Client: The target is a coiled coil domain-containing protein from Photobacterium: MREYEMDRKAFVEKLSAQMKEINAEIDKLEAKAQHSSAELKEKYRDEIQQLKTRKAEADKKLEEVKHASEAAWGELRQGAEEAFDSMKKAFRAARDKYK

The starting antibody Fv is: VH: QVQLVQSGAEVKKPGASVKVSCKAFGYTFTNYEIHWVRQAPGQGLEWVGWIDPEDGDTNYAQKFQGRVTMTRDTSISTAYMELSRLRSDDTAVYYCARLLQFSDGLAIWGQGTMVTVSS VL: DIQMTQSPSSVSASVGDRVTIACRASESIVFGVNWYQQRPGKAPQLLIYAASFLQSGVPSRFSGSGSGTDFTLTINSLQPEDFATYYCQQDDDDPWTFGGGTKLEIK

Folding the sequences together gives this model.
């Protein structure tokens, strides 16, 4: 039984929903940074920029999966999962700086 | 089929150590984190930590830091959790579990290992 | 740490009822919560991941919803086999934390 795998449609829907939430969270982080000291703004800028970079790569991988054939998407799946994991880690780092 | 099979029940004295094994079947062991979760009798679930089988990296809940060690042997697809300086409130069923995929819920669970700590 | 508060701690219901279990996080959850079912004497089983996504093989009478700090698990048309304890869990931040559980008793 392959219960740990999901089909392409479900995979794309999950990652798209997570991308939408990350976009909203970036907006919140940028708003909070506007009200911080100059030193904290610099640290937040660096972390937010790292997050945006990881998000762009994750978005690119998601688009590749969306446009892949059913035969080809399995080869792209792991790269997309890794890119999203990297983005989530960058988000946690940015969020922790602001806490 | 994908499954995790754990070692048998253990009875220990306070102050001793226990090492629980978790053998993986039906998937590439090094591709997924193994998480450990425990449950005291009649109580809820408590996360202990995880190990990445690929490089051996670990992350432990602060409560267990300094008492728990997670390791693995990739040649036999087996993860281990060792808990030292046992006390009576460590009595619990210890589960190993694997992610559904990267950063998702725990989809594959071992059958659990009862560890009883009594004097 | 993100604390997960589950309510109610127990519920009794009849076959065919609709049951809703609430889970509240002490901080906003971005990646959603997971829901598990644990039958007596068994390991937990994943029902819902990322707040609303149904794990393969889980009956469609189970659904999850919510965002931010407030999440729910809903069981439509309760069945006798749904007698179990249900846990929510966040994986947004380490340490991963579970709700205290909701014991569902079937009349």
């Amino acid at each position: 039984m392959r219960e740990y795998e999901m089909d392409r449609k479900a995979f794309v829907e999950k990652l798209s929903a997570q991308m939408k939430e990350i976009n909203a969270e970036i907006d919140k982080l940028e708003a909070k940074a506007q009200h911080s000291s100059a030193e904290l703004k610099e640290k937040y800028r660096d972390e937010i920029q790292q997050l945006k970079t990881r998000k762009a790569e994750a978005d690119k991988k998601l688009e590749e999966v969306k446009h892949a054939s059913e035969a080809a998407w399995g080869e792209l799946r792991q790269g997309a999962e890794e890119a999203f994991d990297s983005m989530k880690k960058a988000f946690r780092a940015a969020r922790d700086k602001y806490k | 089929q994908v499954q995790l099979v754990q070692s048998g029940a253990e009875v220990k004295k306070p102050g001793a150590s226990v090492k629980v094994s978790c053998k993986a079947f039906g998937y590439t062991f090094t591709n997924y984190e193994i998480h450990w979760v425990r449950q005291a009798p009649g109580q809820g679930l408590e996360w202990v930590g995880w190990i990445d089988p690929e490089d051996g990296d670990t992350n432990y809940a602060q409560k267990f830091q300094g008492r728990v060690t997670m390791t693995r042997d990739t040649s036999i697809s087996t993860a281990y959790m060792e808990l030292s300086r046992l006390r009576s409130d460590d009595t619990a069923v210890y589960y190993c579990a694997r992610l559904l995929q990267f950063s998702d819920g725990l989809a594959i669970w071992g059958q659990g290992t009862m560890v009883t700590v009594s004097s | 740490d993100i604390q997960m508060t589950q309510s109610p701690s127990s519920v009794s219901a009849s076959v065919g009822d609709r049951v809703t279990i609430a889970c509240r996080a002490s901080e906003s959850i971005v990646f959603g919560v997971n829901w598990y079912q644990q039958r007596p004497g068994k390991a937990p089983q994943l029902l819902i991941y990322a707040a609303s996504f149904l794990q393969s093989g889980v009956p469609s009478r189970f659904s999850g919803s919510g965002s931010g700090t407030d999440f729910t698990l809903t069981i439509n048309s309760l069945q006798p086999e749904d007698f179990a304890t249900y846990y929510c869990q966040q994986d947004d931040d380490d340490p991963w934390t579970f709700g205290g559980g909701t014991k569902l008793e079937i009349k």

Consultant: All structures here are predicted, and every binding outcome comes from scoring those modelled interfaces rather than from measurement.

Client: Numbering each chain sequentially, the first mutant has VH R to I at position 98 and F to H at position 102, plus VL E to V at position 27. What happens?

Consultant: VH R98 has no steady contact, VH F102 rests against target E81, and VL E27 forms a salt bridge with target K99. Predicted binding is weaker, so the start remains the parent sequence. No reliable pose emerges to show which mutation is responsible.

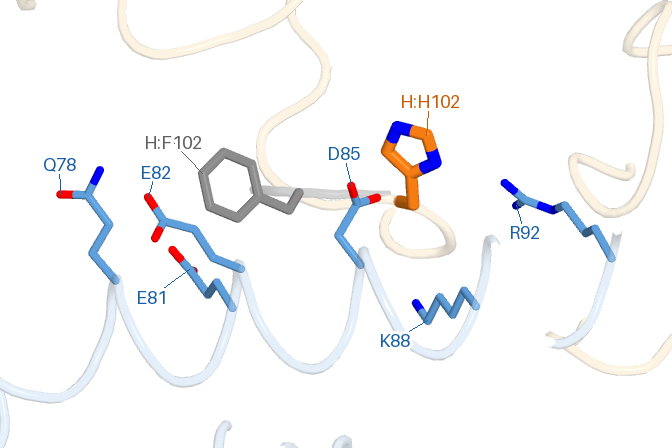
VH F to H at position 102, overlaid on the parent pose near target E81 and D85, with the old side chain gray, the new orange and target residues blue. The close-ups each come from a single predicted structure, whose polar contacts are dashed; the discussion ignores those that don't recur across predictions.

Client: What about VH F to S at position 102 with VL V to P at position 30?

Consultant: The phenylalanine meets target E81, and the valine meets target E21, E25 and F91. This mutant ranks better and becomes the parent sequence. VH S102 only grazes target E81 and D85, while VL P30 keeps target E25 and F91. VL D92 gains a salt bridge to target R92 as VL D93 loses one to R95. Proline may stiffen CDR-L1 usefully, though either mutation could be responsible.

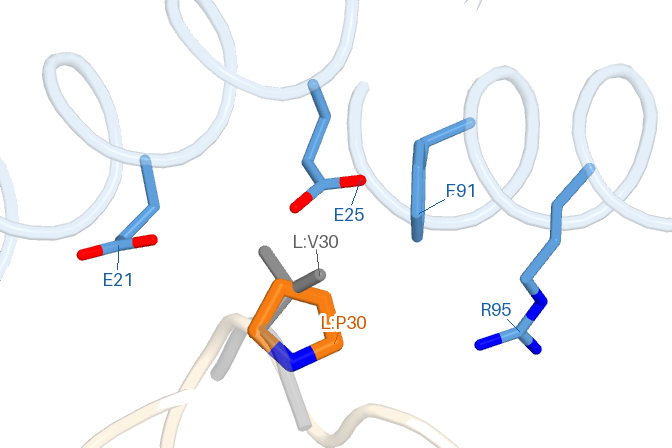
VL V to P at position 30, beside target E21, E25 and F91.

Client: Next is VH D to M at position 104, with VL F to V at position 31 and Y to D at position 49.

Consultant: VH D104 pairs with target K14, VL Y49 lies against target M6 and K14, and VL F31 spans target Q18, E21, I22, K88 and F91. Computed binding goes down sharply, and no dependable pose remains. Removing aromatic packing and a salt bridge together probably costs too much.

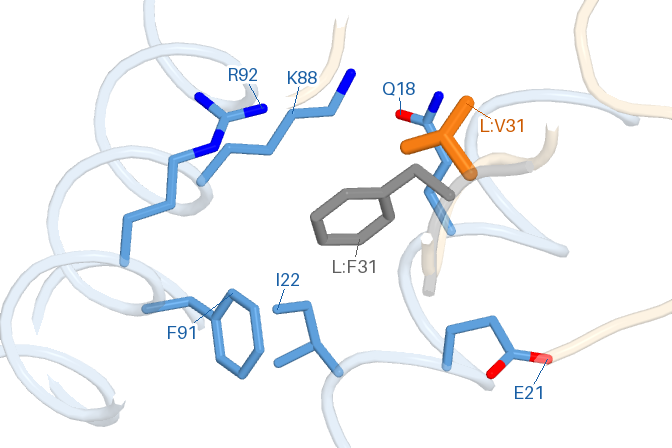
VL F to V at position 31, overlaid on the parent pose near target I22, K88 and F91.

Client: And VH L to Y at position 99 with Q to K at position 101?

Consultant: VH L99 has no consistent partner, and VH Q101 leans on target E81. The pair is predicted to strengthen binding and is carried forward. VH Y99 still has no partner, and VH K101 only brushes target E81. The pose shifts, giving VH S102 a backbone hydrogen bond to target K14 and VL E27 a salt bridge to target R95, while VL P30 and F31 lose some packing. The benefit may therefore be indirect.

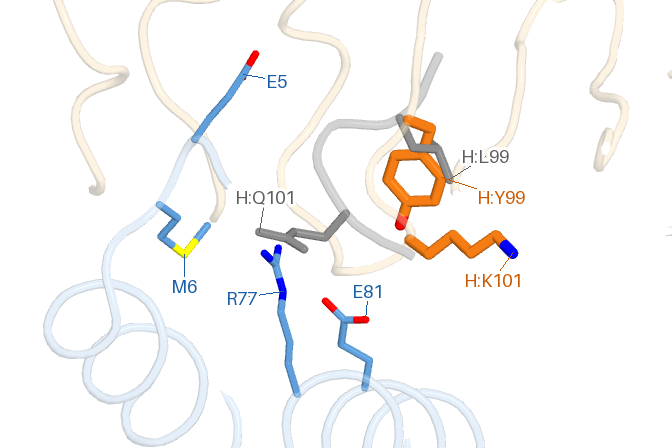
VH L to Y at position 99 and Q to K at position 101, with target M6, R77 and E81.

Client: How does VH Y to L at position 32 fare with VL F to H at position 31?

Consultant: VH Y32 skims target E3, while VL F31 now sits among target Q18, I22, F84, M87 and K88. The mutant is far inferior by the score and cannot be placed confidently. Histidine may be too polar for this largely hydrophobic patch, although its effect is not isolated.

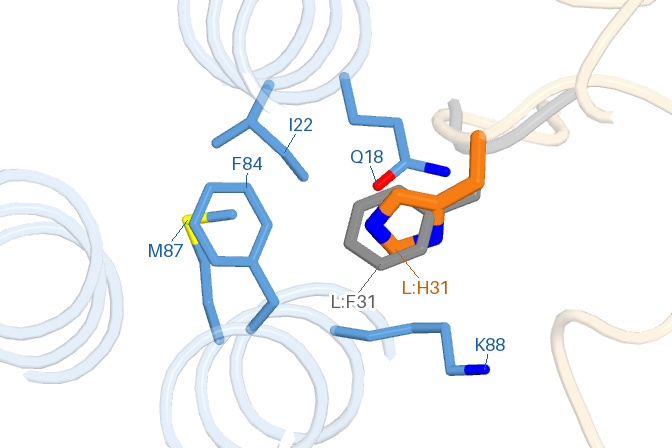
VL F to H at position 31, overlaid on the parent pose near target I22, F84 and M87.

Client: Take VH R to Q at position 98 and VL P to W at position 30.

Consultant: The arginine just reaches target E3, and the proline fits against target E21, I22 and F91. Predicted binding is much weaker, with no trustworthy pose. Tryptophan could crowd the site or alter the loop's shape, and losing the arginine may also matter.

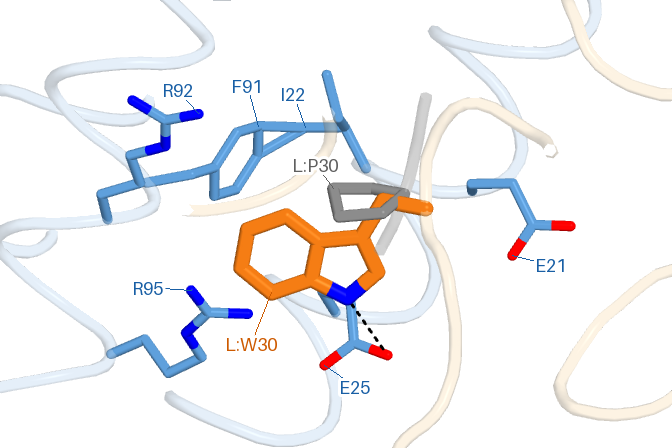
VL P to W at position 30, near target E21, I22 and F91.

Client: What of VL P to V at position 30 with D to S at position 93?

Consultant: The proline has those same partners, and VL D93 forms a salt bridge with target R92. This ranks far worse. VL V30 contacts target E21, E25 and F91, and VL S93 hydrogen-bonds to target R95, which loses its bridge to VL E27. Since valine still packs, proline's contribution may lie in backbone shape, but the serine confounds the comparison.

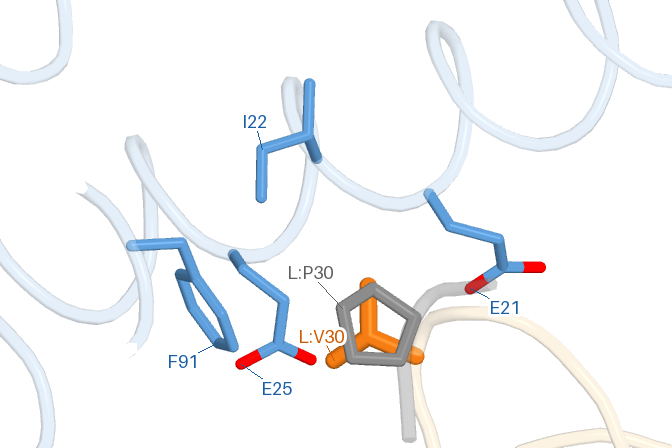
VL P to V at position 30, with target E21, I22, E25 and F91.

Client: Now VH R to K at position 98, with VL E to Y at position 27 and P to L at position 30?

Consultant: VH R98 grazes target E3. VL E27 bridges to target R95 and K99, close to acidic D96, and VL P30 meets target E21, I22 and F91. Computed binding goes down a long way. VH K98 has no steady contact, VL Y27 lies against target K99, and VL L30 adds target E25. However, VL S28 loses its hydrogen bond to that glutamate, and VL F31 leaves target F84 and M87. Lost charge pairing and a disturbed CDR-L1 are plausible causes.

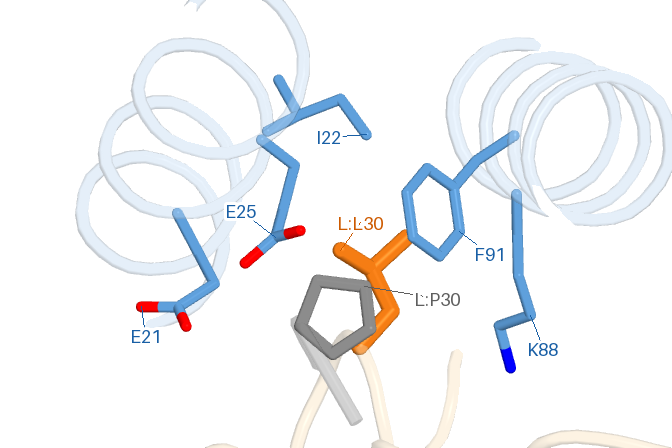
VL P to L at position 30, with target E21, I22, E25 and F91.

Client: Consider VH N to H at position 31 and VL D to E at position 92.

Consultant: VH N31 lacks a regular partner, while VL D92 touches target K88 and makes a backbone hydrogen bond with target R92. The mutant is inferior by the score. In a shifted pose, VH H31 hydrogen-bonds to target Q78, but VL E92 holds no steady contact and VL E27 loses target R95. Keeping the charge seems insufficient to preserve CDR-L3's fit.

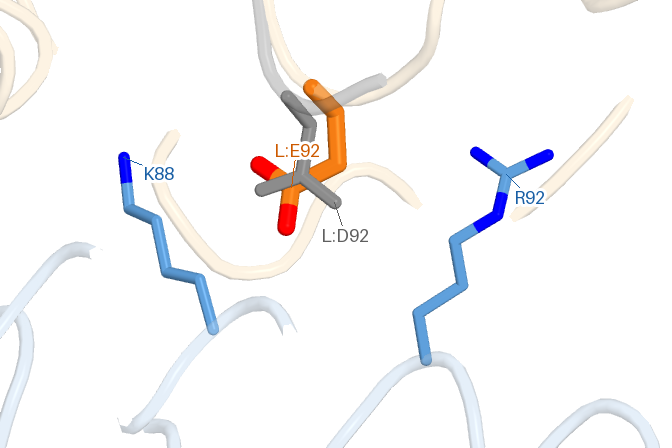
VL D to E at position 92, near target K88 and R92.

Client: And VH D to V at position 104, with VL F to N at position 31 and F to Y at position 53?

Consultant: VH D104 lightly contacts target M6, K14 and R77. VL F31 occupies the patch around target I22, and VL F53 covers target E13, K14 and A17. The combination is predicted to weaken binding greatly, leaving the pose uncertain. Small, polar asparagine probably cannot replace the ring's packing, though the other mutations may contribute.

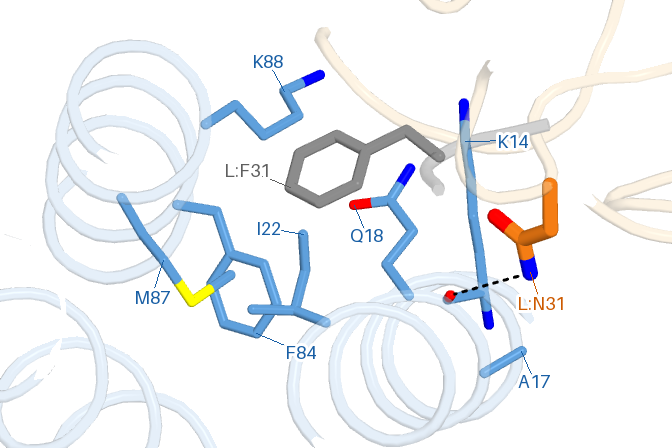
VL F to N at position 31, with target Q18, I22, F84 and M87.

Client: What follows from VH I to K at position 108 and VL D to Q at position 92?

Consultant: The isoleucine has no stable contact, and the aspartate engages target K88 and R92. The result ranks far worse. VH K108 reaches target M1, and VL Q92 makes backbone hydrogen bonds with target R92 and R95. The pose moves and VL E27 again loses target R95, but the contacts do not explain so large a drop.

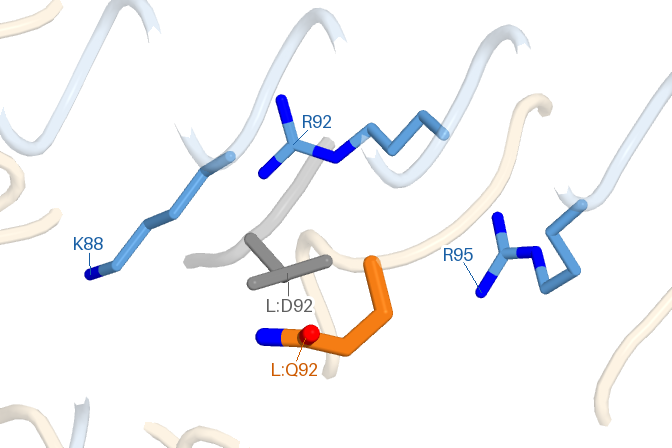
VL D to Q at position 92, beside target K88, R92 and R95.

Client: How about VL E to D at position 27 with F to E at position 31?

Consultant: VL E27 pairs with target R95 and K99, and VL F31 nestles against target I22, F84 and M87, among others. Predicted binding is far weaker, and there is no convincing pose. Burying a charge in that patch is probably costly, and the shorter aspartate may reach its partners less easily.

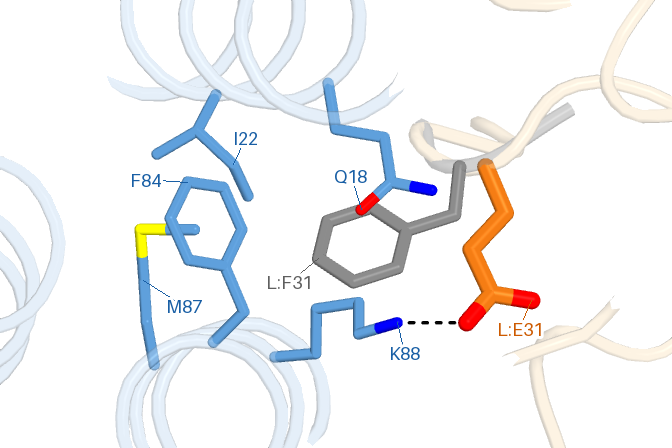
VL F to E at position 31, near target I22, F84, M87 and K88.

Client: Next come VH L to G at position 100 and G to A at position 105, with VL D to G at position 92.

Consultant: VH L100 brushes target E81, VH G105 has no steady partner, and VL D92 meets target K88 and R92. By the score this is far inferior, with no reliable placement. Adding and removing glycines may change the conformations of CDR-H3 and CDR-L3.

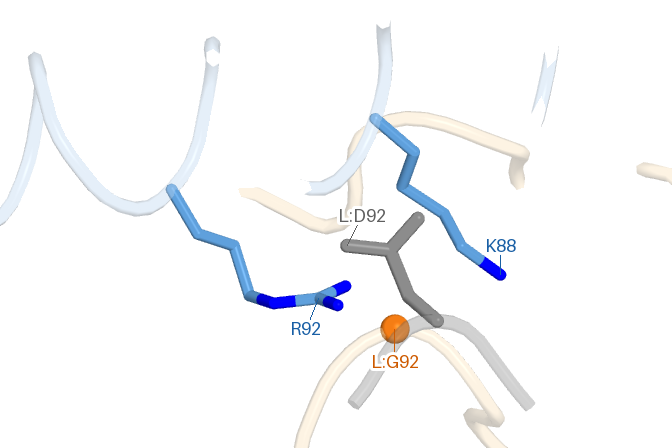
VL D to G at position 92, overlaid on the parent pose beside target K88 and R92.

Client: What about VL D to Y at position 91, D to S at position 92 and D to S at position 93?

Consultant: VL D91 and D92 make backbone hydrogen bonds with target K88 and R92 respectively, and VL D93 forms a salt bridge with R92. Computed binding goes up, making this the parent sequence. VL Y91 has a backbone hydrogen bond to target R92, while both serines only skim the target. The pose shifts: VH E33 bridges to target K89 despite nearby D85, VH K101 settles against that aspartate, and VL E27 loses target R95. A less acidic CDR-L3 may allow better overall seating, but no single mutation can take the credit.

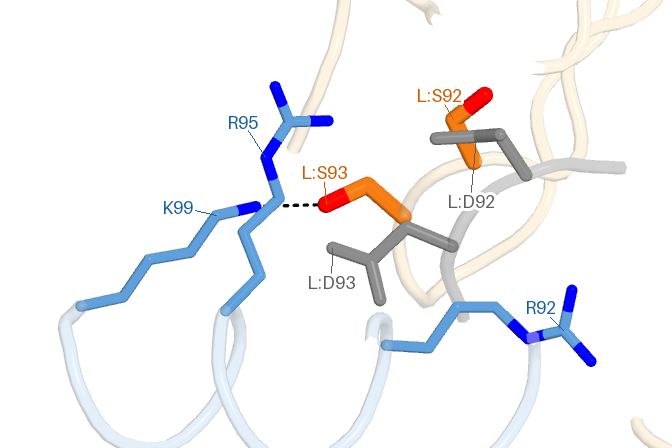
VL D to S at positions 92 and 93, with the old binder overlaid on the new pose near target R92, R95 and K99.

Client: Then VH D to Q at position 104, with VL F to V at position 53 and S to W at position 92?

Consultant: VH D104 now hydrogen-bonds to target Q18 and bridges to K88. VL F53 covers target M6, A10 and K14, and VL S92 grazes target F91, R92 and R95. This mutant ranks much worse and yields no dependable pose. Lost charge pairing, reduced packing or tryptophan's bulk could each contribute.

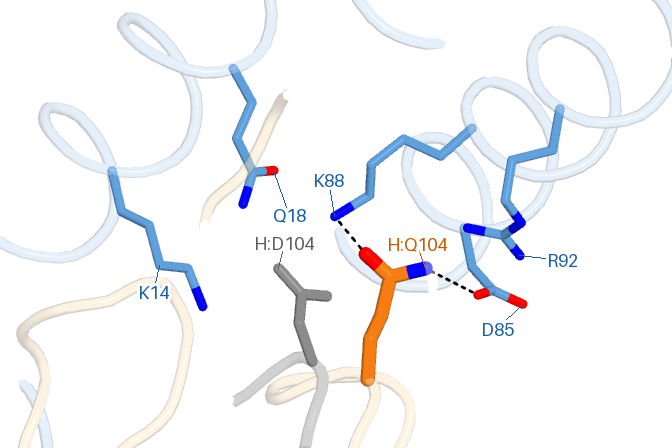
VH D to Q at position 104, with target K14, Q18, K88 and R92.

Client: Suppose VH D to Q at position 104 comes with VL S to L at position 56 and S to Q at position 93.

Consultant: The aspartate holds target Q18 and K88, VL S56 touches target Y4, and VL S93 brushes target R92, R95 and K99. Predicted binding is weaker. VH Q104 hydrogen-bonds to target D85 and K88, VL L56 meets target E3, and VL Q93 meets target K99. CDR-H3 gains packing, but VL S28 loses target E25 and VL A50 loses target K14. The new contacts may not repay these losses and the missing salt bridge.

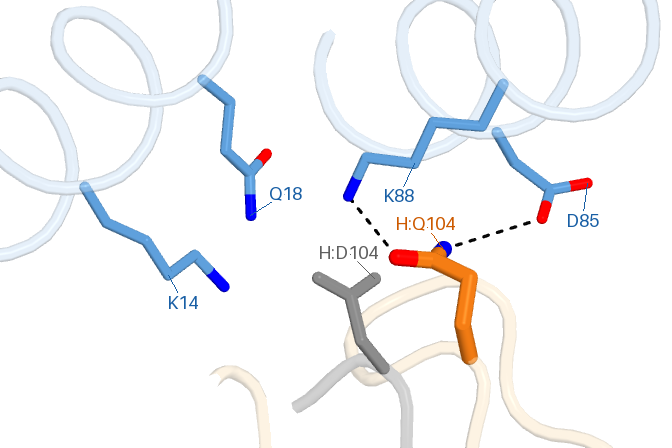
VH D to Q at position 104, beside target Q18, D85 and K88.

Client: And VH G to V at position 26 with Y to W at position 27?

Consultant: Neither original residue contacts the target steadily. Computed binding is essentially unchanged, and the parent sequence stays. The replacements make no steady contact either, which probably explains the tolerance.

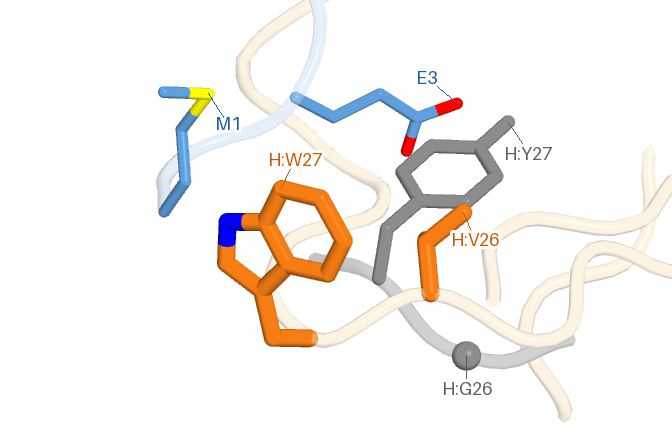
VH G to V at position 26 and Y to W at position 27, with target M1 and E3.

Client: Which design is best overall?

Consultant: It is this sequence: VH: QVQLVQSGAEVKKPGASVKVSCKAFGYTFTNYEIHWVRQAPGQGLEWVGWIDPEDGDTNYAQKFQGRVTMTRDTSISTAYMELSRLRSDDTAVYYCARYLKSSDGLAIWGQGTMVTVSS VL: DIQMTQSPSSVSASVGDRVTIACRASESIPFGVNWYQQRPGKAPQLLIYAASFLQSGVPSRFSGSGSGTDFTLTINSLQPEDFATYYCQQYSSDPWTFGGGTKLEIK

It carries VH Y99, K101 and S102, with VL P30, Y91, S92 and S93. It ranks far better than the start, and its interface is confidently predicted.

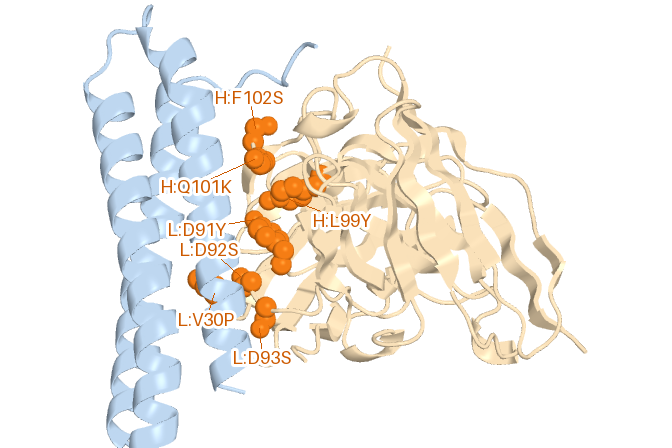
The final complex, with the target pale blue, the binder pale orange and side chains that differ from the start as orange spheres.

Client: What does this target want from a binder?

Consultant: The predictions favor proline at VL 30 and phenylalanine at VL 31, against the target surface around I22 and F91. They favor keeping aromatic VL Y49 and F53 over target M6 and K14. Acidic side chains suit particular sites: VH D104 with target K88, VH E33 with target K89, and VL D94 with target R92, where VL W96 also packs. The preferred loops have VH K101 by target D85, a small serine at VH 102, and tyrosine followed by serines at VL 91 to 93.

Avoid small or polar replacements at VL 31, bulkier ones at VL 30, and neutralizing VH D104. Because mutations always come in groups here, these preferences are inferred from combinations, and extra contacts alone do not guarantee stronger predicted binding.